Mutating a nanobody against a Pedobacter DUF2116 family Zn-ribbon protein

Target, a DUF2116 family Zn-ribbon domain-containing protein: MSQINPENQKKCTFCSKILHGRSDQRFCNDTCRNTYNRHKRTAEKIKEHVNTPEIFRIIKKNYEILKKGRERPLDDNETIFTNTIDIMAQGFNPKFFTSITKDKSGMQWYCVFEMGFSIGDEYIYIKDFPEQGEV

Starting nanobody: QVQLQESGGGLVQAGGSLRLSCTYSGQTGPVLIDGWFRQAPGKERETVATITVSSGSAQYADAVKGRFTISRDNAKDTVYLEMNSLKPEDTAVYYCASAFDNGRPFLRYNWGQGTQVTVSS

The two are predicted to dock like this:
């Protein structure tokens, strides 16, 4: 009486079906092998950080918060303000932005696309830098 | 309607001093931030100095640090700019600007009409 020991059965590396061939066989067929190798090569070329999709959502939320309170477009070189605690309570996250620039006075601005912010003692300052939104 | 009025501008020789003042009236809420700005012909308006009313904290443009001082008289709602060691490059129209608490989510400056400062060599 012969038995197949289930714990020793070899399985296809891709589809997990039981293999009935040589002891060094890893795949059912060329299709399983080629699909597995294609997926593996794609995954090894570029590794995206697991948080990347969430960081994009944070940047978009920051942009919407900076936009929503304006009531009208800013005039050229206009600066507006809000209380820092109030904007943080809306979910603004100043850790994430797209670029950094300085204005002519030497003040440093963090930009979410064209929308710049600068955090002071009590107030966040908001100003547009159109060139920072260009590709 | 808020009105801001600058005074103290004029013609001065390089190395001289001027003191600008700004008063405002017609505000419906407390002032939160005062600033002085300047604009030379053919250039964009730029920040010179700002002061946060509650803390008294001041910020200065790099070009004026150590030469200009912003201050307030809180009892009179008057903001000043002391300008020392003036250079021809300081020649501009100087504007007072103030942001008042008006209940809006984002606040904007209210602007004065400007005062000319001319520094001759």
């Amino acid at each position: 009486m012969s038995q197949i020991n289930p714990e020793n059965q070899k399985k296809c590396t891709f589809c997990s079906k039981i293999l009935h061939g040589r002891s060094d066989q890893r795949f059912c067929n060329d299709t399983c092998r080629n699909t597995y190798n294609r997926h593996k090569r794609t995954a090894e070329k570029i590794k995206e950080h697991v948080n990347t999709p969430e960081i994009f959502r944070i940047i978009k939320k920051n942009y919407e918060i900076l936009k929503k309170g304006r009531e009208r477009p800013l005039d050229d070189n206009e600066t507006i303000f809000t209380n820092t605690i109030d904007i943080m309570a809306q979910g603004f996250n100043p850790k994430f932005f797209t670029s950094i620039t300085k204005d002519k006075s030497g003040m440093q601005w963090y930009c979410v696309f064209e929308m710049g912010f600068s955090i002071g003692d009590e107030y966040i300052y908001i100003k547009d830098f159109p060139e920072q939104g260009e590709v | 309607q808020v009105q801001l009025q600058e005074s103290g501008g004029g013609l001065v020789q390089a190395g001289g001093s001027l003191r600008l003042s700004c008063t405002y009236s017609g505000q419906t809420g407390p002032v939160l931030i005062d600033g002085w700005f300047r604009q030379a012909p053919g250039k964009e308006r730029e920040t010179v100095a700002t002061i946060t009313v509650s803390s008294g904290s001041a910020q200065y443009a790099d070009a004026v640090k150590g030469r200009f001082t912003i201050s307030r008289d809180n009892a009179k709602d008057t903001v000043y700019l002391e300008m020392n060691s003036l250079k021809p490059e300081d020649t501009a129209v100087y504007y007072c600007a103030s942001a008042f608490d008006n209940g809006r989510p984002f606040l904007r400056y209210n602007w004065g009409q400007g005062t000319q400062v001319t520094v001759s060599s």

The site on the target comprised strand residues Ile80, Phe81, Thr82, Tyr123, Tyr125 and Ile126, helix residues Leu66, Gly69 and Arg70, and loops bearing Glu71, Arg72, Glu78, Asp121 and Glu122. The nanobody's CDR1 lay against the aromatic rings, CDR2 met residues 121 to 123, and CDR3 reached across helix, loop and strand. Both chains are numbered sequentially, without an antibody scheme. All structures, and the effect of every mutation, were computed rather than measured.

The first mutant changed Ser57 to Tyr in CDR2, where the serine hydrogen-bonded to the target's Asp121. It came out ahead in the prediction and became the running best. The tyrosine packed against Asp121, which gained a hydrogen bond from the nanobody's Thr52, while the nanobody's Phe106 lost contact with the target's Leu66. The benefit may have come from adding packing while Asp121 kept a polar partner.

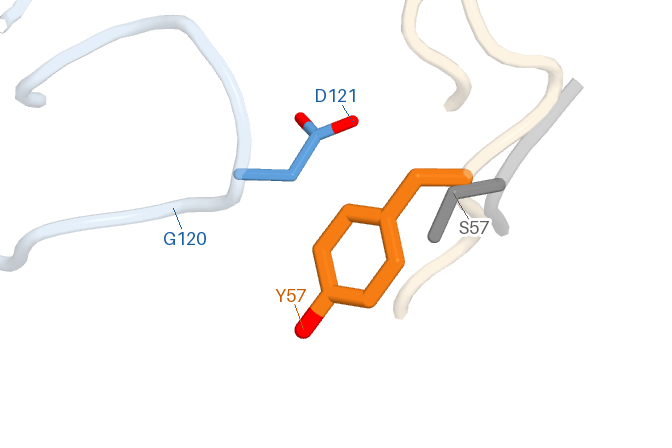
Ser57 to Tyr beside the target's Gly120 and Asp121, with the old side chain gray, the new one orange and target residues blue. Only one of the repeated predictions is pictured each time, with dashes for its possible hydrogen bonds; only those that persist from model to model count as bonds in the text.

The next mutant combined Ser54 to Tyr and Tyr57 to Glu in CDR2 with Arg108 to Asp in CDR3. Ser54 had hydrogen-bonded to the target's Glu122, and Tyr57 had rested on its Asp121. Arg108 had formed a salt bridge with the target's Glu78, packed against its Arg72 and Ile80, and hydrogen-bonded to its backbone. This was a far poorer predicted binder and was discarded. The model could not place it reliably. Two new carboxylates near acidic target residues were plausibly repelled, although no single mutation could be blamed.

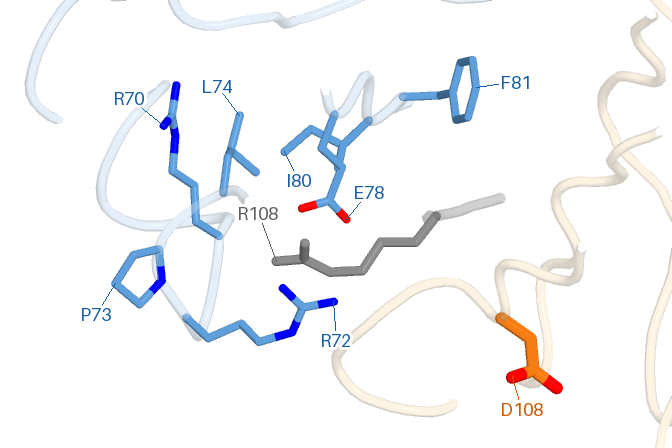
Arg108 to Asp, laid onto the earlier design's pose, near the target's Arg70, Arg72, Glu78 and Ile80.

Tyr57 to Ser, a reversion beside the target's Asp121, was then joined with Leu107 to Ile and Tyr109 to Phe in CDR3. Both CDR3 residues had packed against the target's Phe81, and Leu107 also shared a backbone hydrogen bond with it. The combination was predicted to be beneficial and became the running best. Ile107 and Phe109 preserved those contacts, while Ser57 had no steady partner. The nanobody's Leu32, Pro105 and Phe106 gained contacts with the target's Phe81, Gly69 and Leu66, respectively. Better nonpolar packing may have outweighed the hydrogen bonds lost at Asp121, but the individual contributions were not separated.

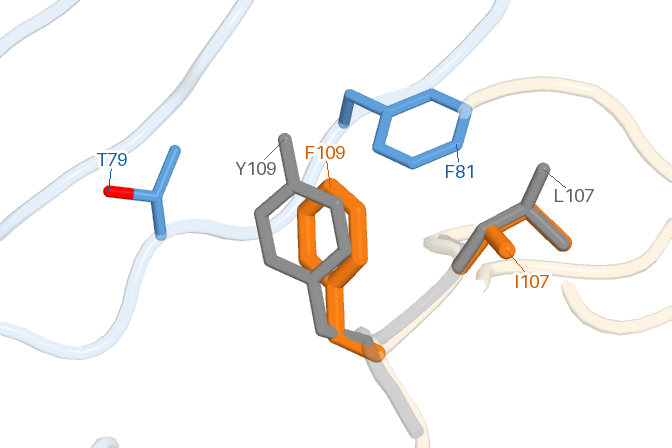
Leu107 to Ile and Tyr109 to Phe beside the target's Thr79 and Phe81.

Arg108 to Ser altered only the residue that engaged the target's Arg72, Glu78 and Ile80. The mutant fell far behind in the prediction. Serine merely grazed target residues 78 to 80, and the nanobody's Phe106 lost touch with the target's Gly69 and Arg70. Arginine's reach and charge probably both secured its own contacts and steadied the neighboring part of CDR3.

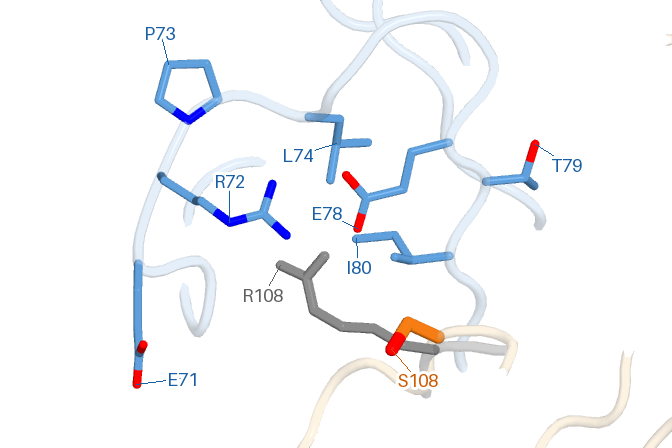
Arg108 to Ser near the target's Arg72, Glu78, Thr79 and Ile80.

Another mutant carried Thr52 to Glu, Ile107 to Pro and Arg108 to Asn. On the target, Thr52 had touched Tyr123, Ile107 had paired with the backbone of Phe81, and Arg108 had bridged to Glu78. By the model, it was much less likely to bind, and no dependable binding arrangement emerged. Proline lacks an amide hydrogen and could have disrupted the backbone pairing, while asparagine cannot form a salt bridge, but their effects could not be distinguished from the glutamate's.

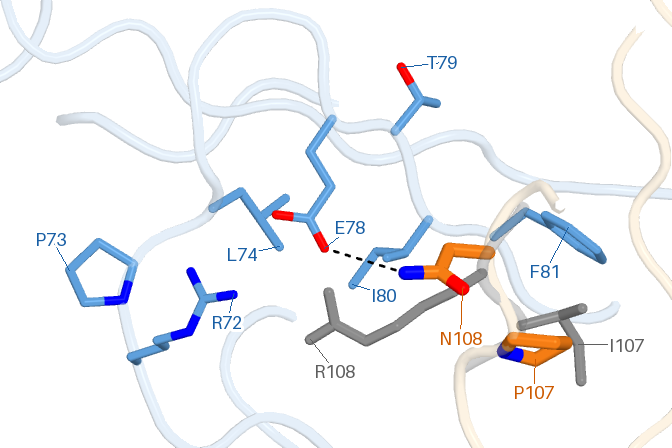
Arg108 to Asn and Ile107 to Pro near the target's Arg72, Glu78, Ile80 and Phe81.

Arg104 to Gly replaced a CDR3 side chain that lay against the target's Glu71 and formed a salt bridge with it. The mutation was predicted to be strongly deleterious. Glycine made no lasting contact, and a new salt bridge between the nanobody's Glu44 and the target's Lys104 did not compensate. The lost charge pair was a likely cause, perhaps along with a more flexible loop.

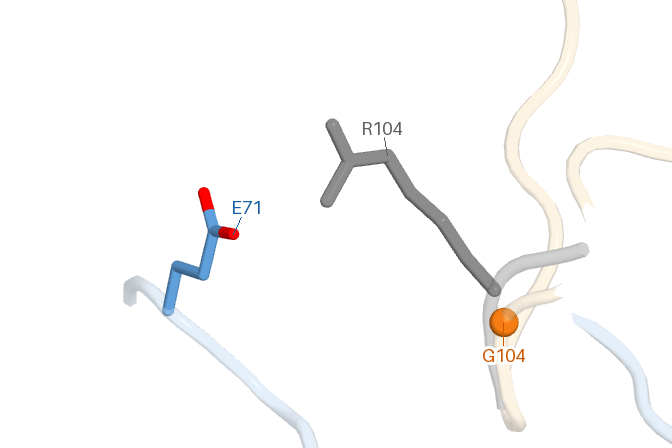
Arg104 to Gly beside the target's Glu71.

Leu32 to Ala and Ile33 to Val in CDR1 were tested with Arg108 to Tyr. On the target, Leu32 had touched Phe81; Ile33 had touched Phe81, Tyr123 and Tyr125; and Arg108 had paired with Glu78. The result was a much poorer predicted binder. Ala32 met Tyr123 instead, and Val33 no longer reached Tyr125. Tyr108 packed against the target's Glu71, Arg72 and Ile80 and hydrogen-bonded to the Glu71 backbone, but made no salt bridge. The missing charge, the smaller CDR1 side chains or both could have been responsible.

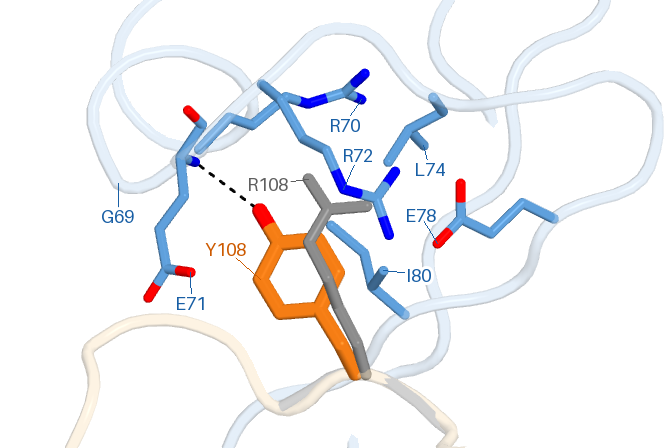
Arg108 to Tyr near the target's Glu71, Arg72, Glu78 and Ile80.

Phe106 to Leu changed the CDR3 residue that sat among the target's Leu66, Gly69, Arg70, Ile80, Thr82 and Ile126. This mutant came out far behind in the prediction. Leucine reached neither Leu66 nor Ile126, and the nanobody's Pro105 and Arg108 also lost contacts. Hydrophobic character alone seemed insufficient in a pocket that the larger ring filled more completely.

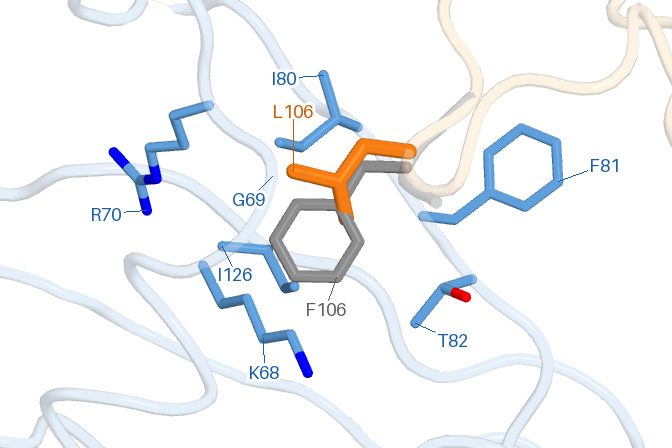
Phe106 to Leu among the target's Gly69, Arg70, Ile80, Thr82 and Ile126.

Ile107 to Tyr put a ring where isoleucine had met the target's Phe81 through both packing and a backbone hydrogen bond. It was predicted to be deleterious. Tyrosine kept both interactions and also reached the target's Thr82, but the nanobody's Pro105 and Phe106 lost their respective contacts with Gly69 and Leu66. The added bulk may have eased the loop away from the target's helix.

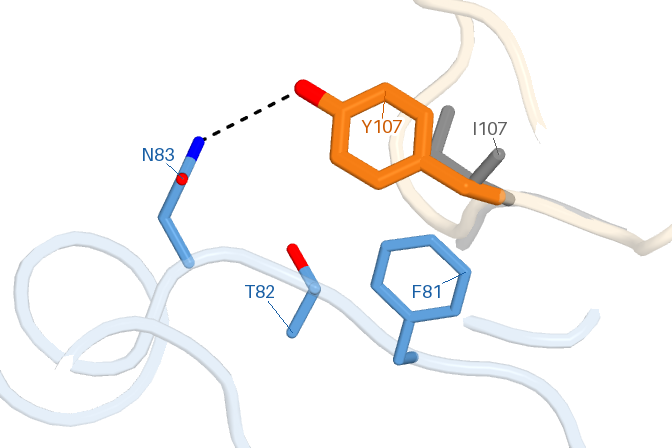
Ile107 to Tyr beside the target's Phe81, Thr82 and Asn83.

Arg104 to Glu reversed the charge of the residue paired with the target's Glu71. The model rated this mutant less likely to bind than the running best. Glutamate found no steady partner, as expected of one acid facing another. As with glycine, loss of the salt bridge was the simplest explanation.

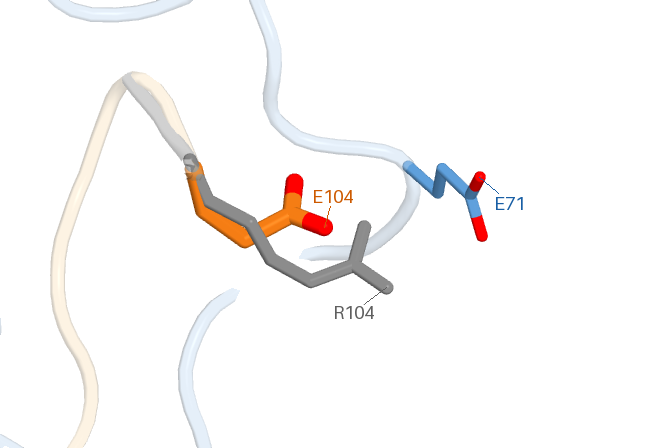
Arg104 to Glu beside the target's Glu71.

Ile33 to Ser placed a small polar group where isoleucine had packed against the target's Phe81, Tyr123 and Tyr125. The prediction put it far behind the running best. Serine only brushed Phe81, which suggested that this aromatic cluster needed a substantial nonpolar side chain to cover it.

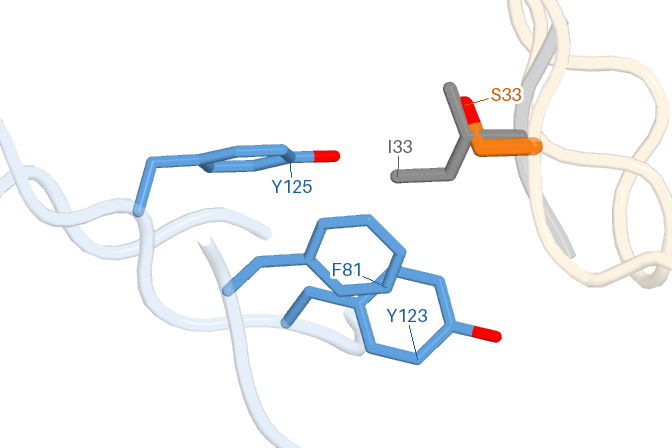
Ile33 to Ser near the target's Phe81, Tyr123 and Tyr125.

Ala99 to Gly removed a CDR3 methyl group from a residue resting on the target's Phe81. The mutant was a better predicted binder and became the running best. Glycine made only glancing contact with Phe81, while the nanobody's Phe109 gained packing against the target's Thr79. Extra room or backbone freedom may have let CDR3 settle, although the contacts alone did not establish this.

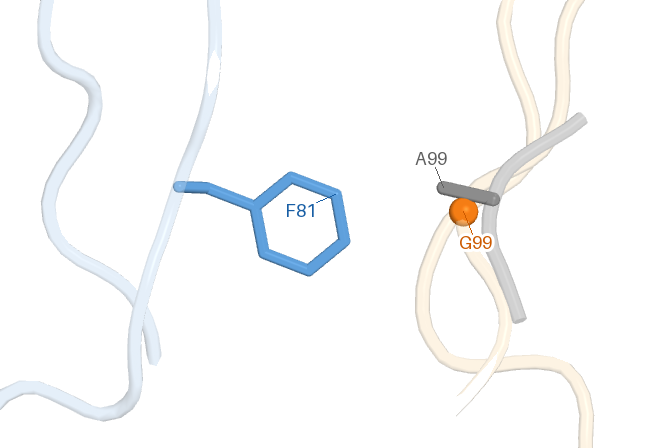
Ala99 to Gly beside the target's Phe81.

Ile33 to Arg, Phe106 to Leu and Phe109 to Trp were then made together. On the target, Ile33 had covered the aromatic cluster, Phe106 had filled the pocket between helix and strands, now including Ile87, and Phe109 had touched Thr79 and Phe81. The set was predicted to be strongly deleterious, and the model settled on no trustworthy complex. Leucine at 106 had already fared badly alone, and a charge at 33 probably suited the cluster poorly. The tryptophan's own effect remained unknown.

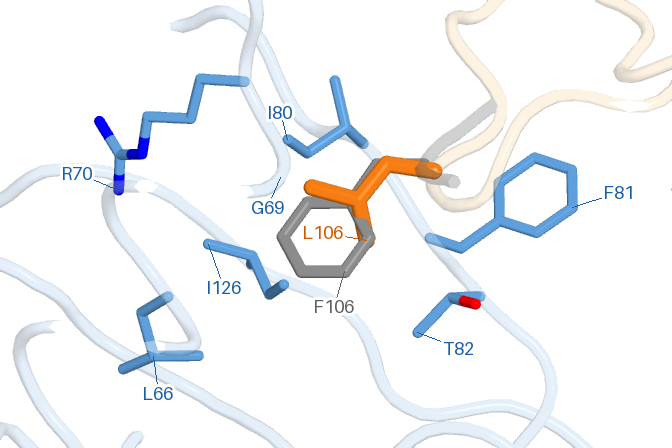
Phe106 to Leu among the target's Leu66, Gly69, Arg70, Ile80, Thr82 and Ile126.

Thr52 to Trp enlarged a CDR2 residue that lay against the target's Glu122 and Tyr123. By the model, this mutant was far less likely to bind. Tryptophan packed against the target's Phe81, Tyr123 and Tyr125, and both it and the nanobody's Thr50 hydrogen-bonded to Tyr125. However, the nanobody's Ile33 lost contact with Tyr123. The indole may have crowded an already well-fitted surface, so that its new contacts brought no net gain.

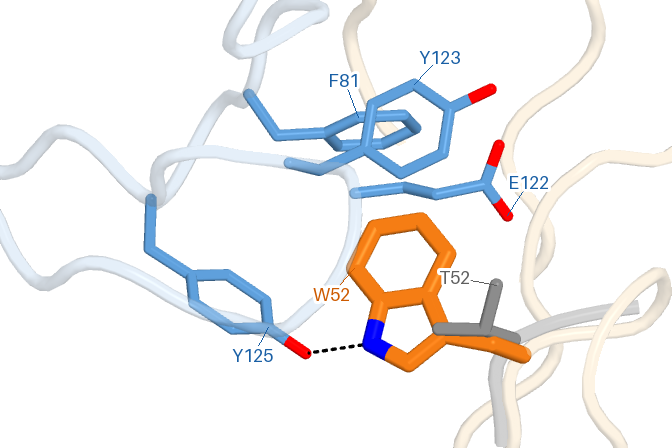
Thr52 to Trp near the target's Phe81, Glu122, Tyr123 and Tyr125.

Arg104 to Lys exchanged the salt-bridge partner of the target's Glu71 for another basic residue. It was predicted to be neutral, and the running best kept its arginine. Lysine packed against Glu71 and preserved the bridge, although the nanobody's Arg108 lost a hydrogen bond to the target's Arg70 backbone. Set beside glycine and glutamate, this suggested that position 104 needed a long, positive side chain more than arginine specifically.

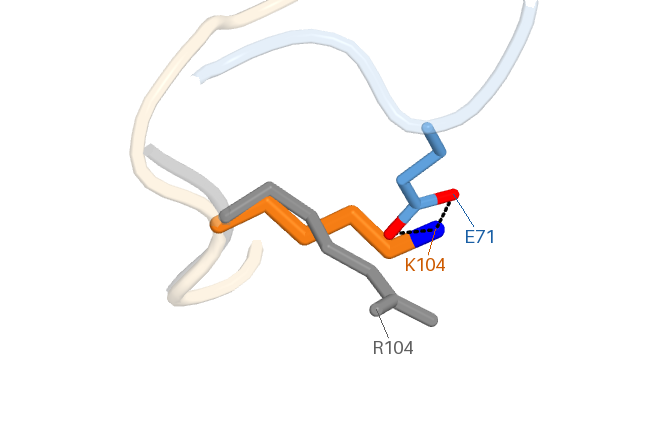
Arg104 to Lys beside the target's Glu71.

The best design overall carried Ala99 to Gly, Leu107 to Ile and Tyr109 to Phe, with position 57 back at serine. It was a far better predicted binder than the starting nanobody, and its interface was modelled with confidence.

Final nanobody: QVQLQESGGGLVQAGGSLRLSCTYSGQTGPVLIDGWFRQAPGKERETVATITVSSGSAQYADAVKGRFTISRDNAKDTVYLEMNSLKPEDTAVYYCASGFDNGRPFIRFNWGQGTQVTVSS

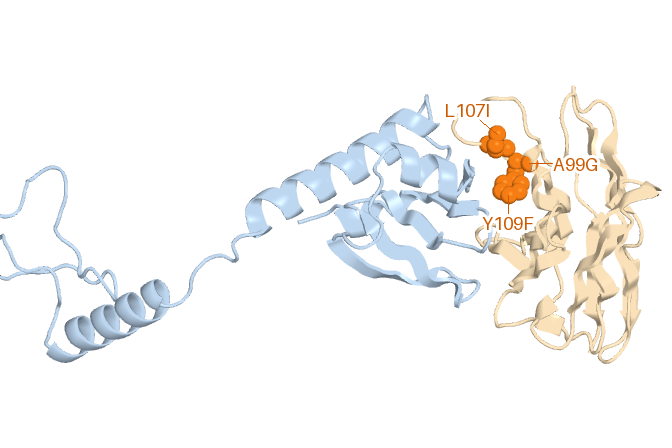
The whole final complex, with the target pale blue, the nanobody pale orange and side chains that differ from the start as orange spheres.

The predictions favored a binder that surrounded the target's Phe81 and the neighboring pocket with closely fitted nonpolar residues. That meant phenylalanine at nanobody position 106 in the pocket, isoleucine at 33 on the aromatic cluster, and backbone pairing from 107 to Phe81. Ile107 and Phe109 were favored together, as was glycine at 99. Two positive charges complemented this core: arginine or lysine at 104 for the target's Glu71, and arginine at 108 for its Glu78 and nearby backbone. The predictions argued against removing or reversing either charge, shrinking the side chains at 33 or 106, and adding bulky rings at 52 or 107.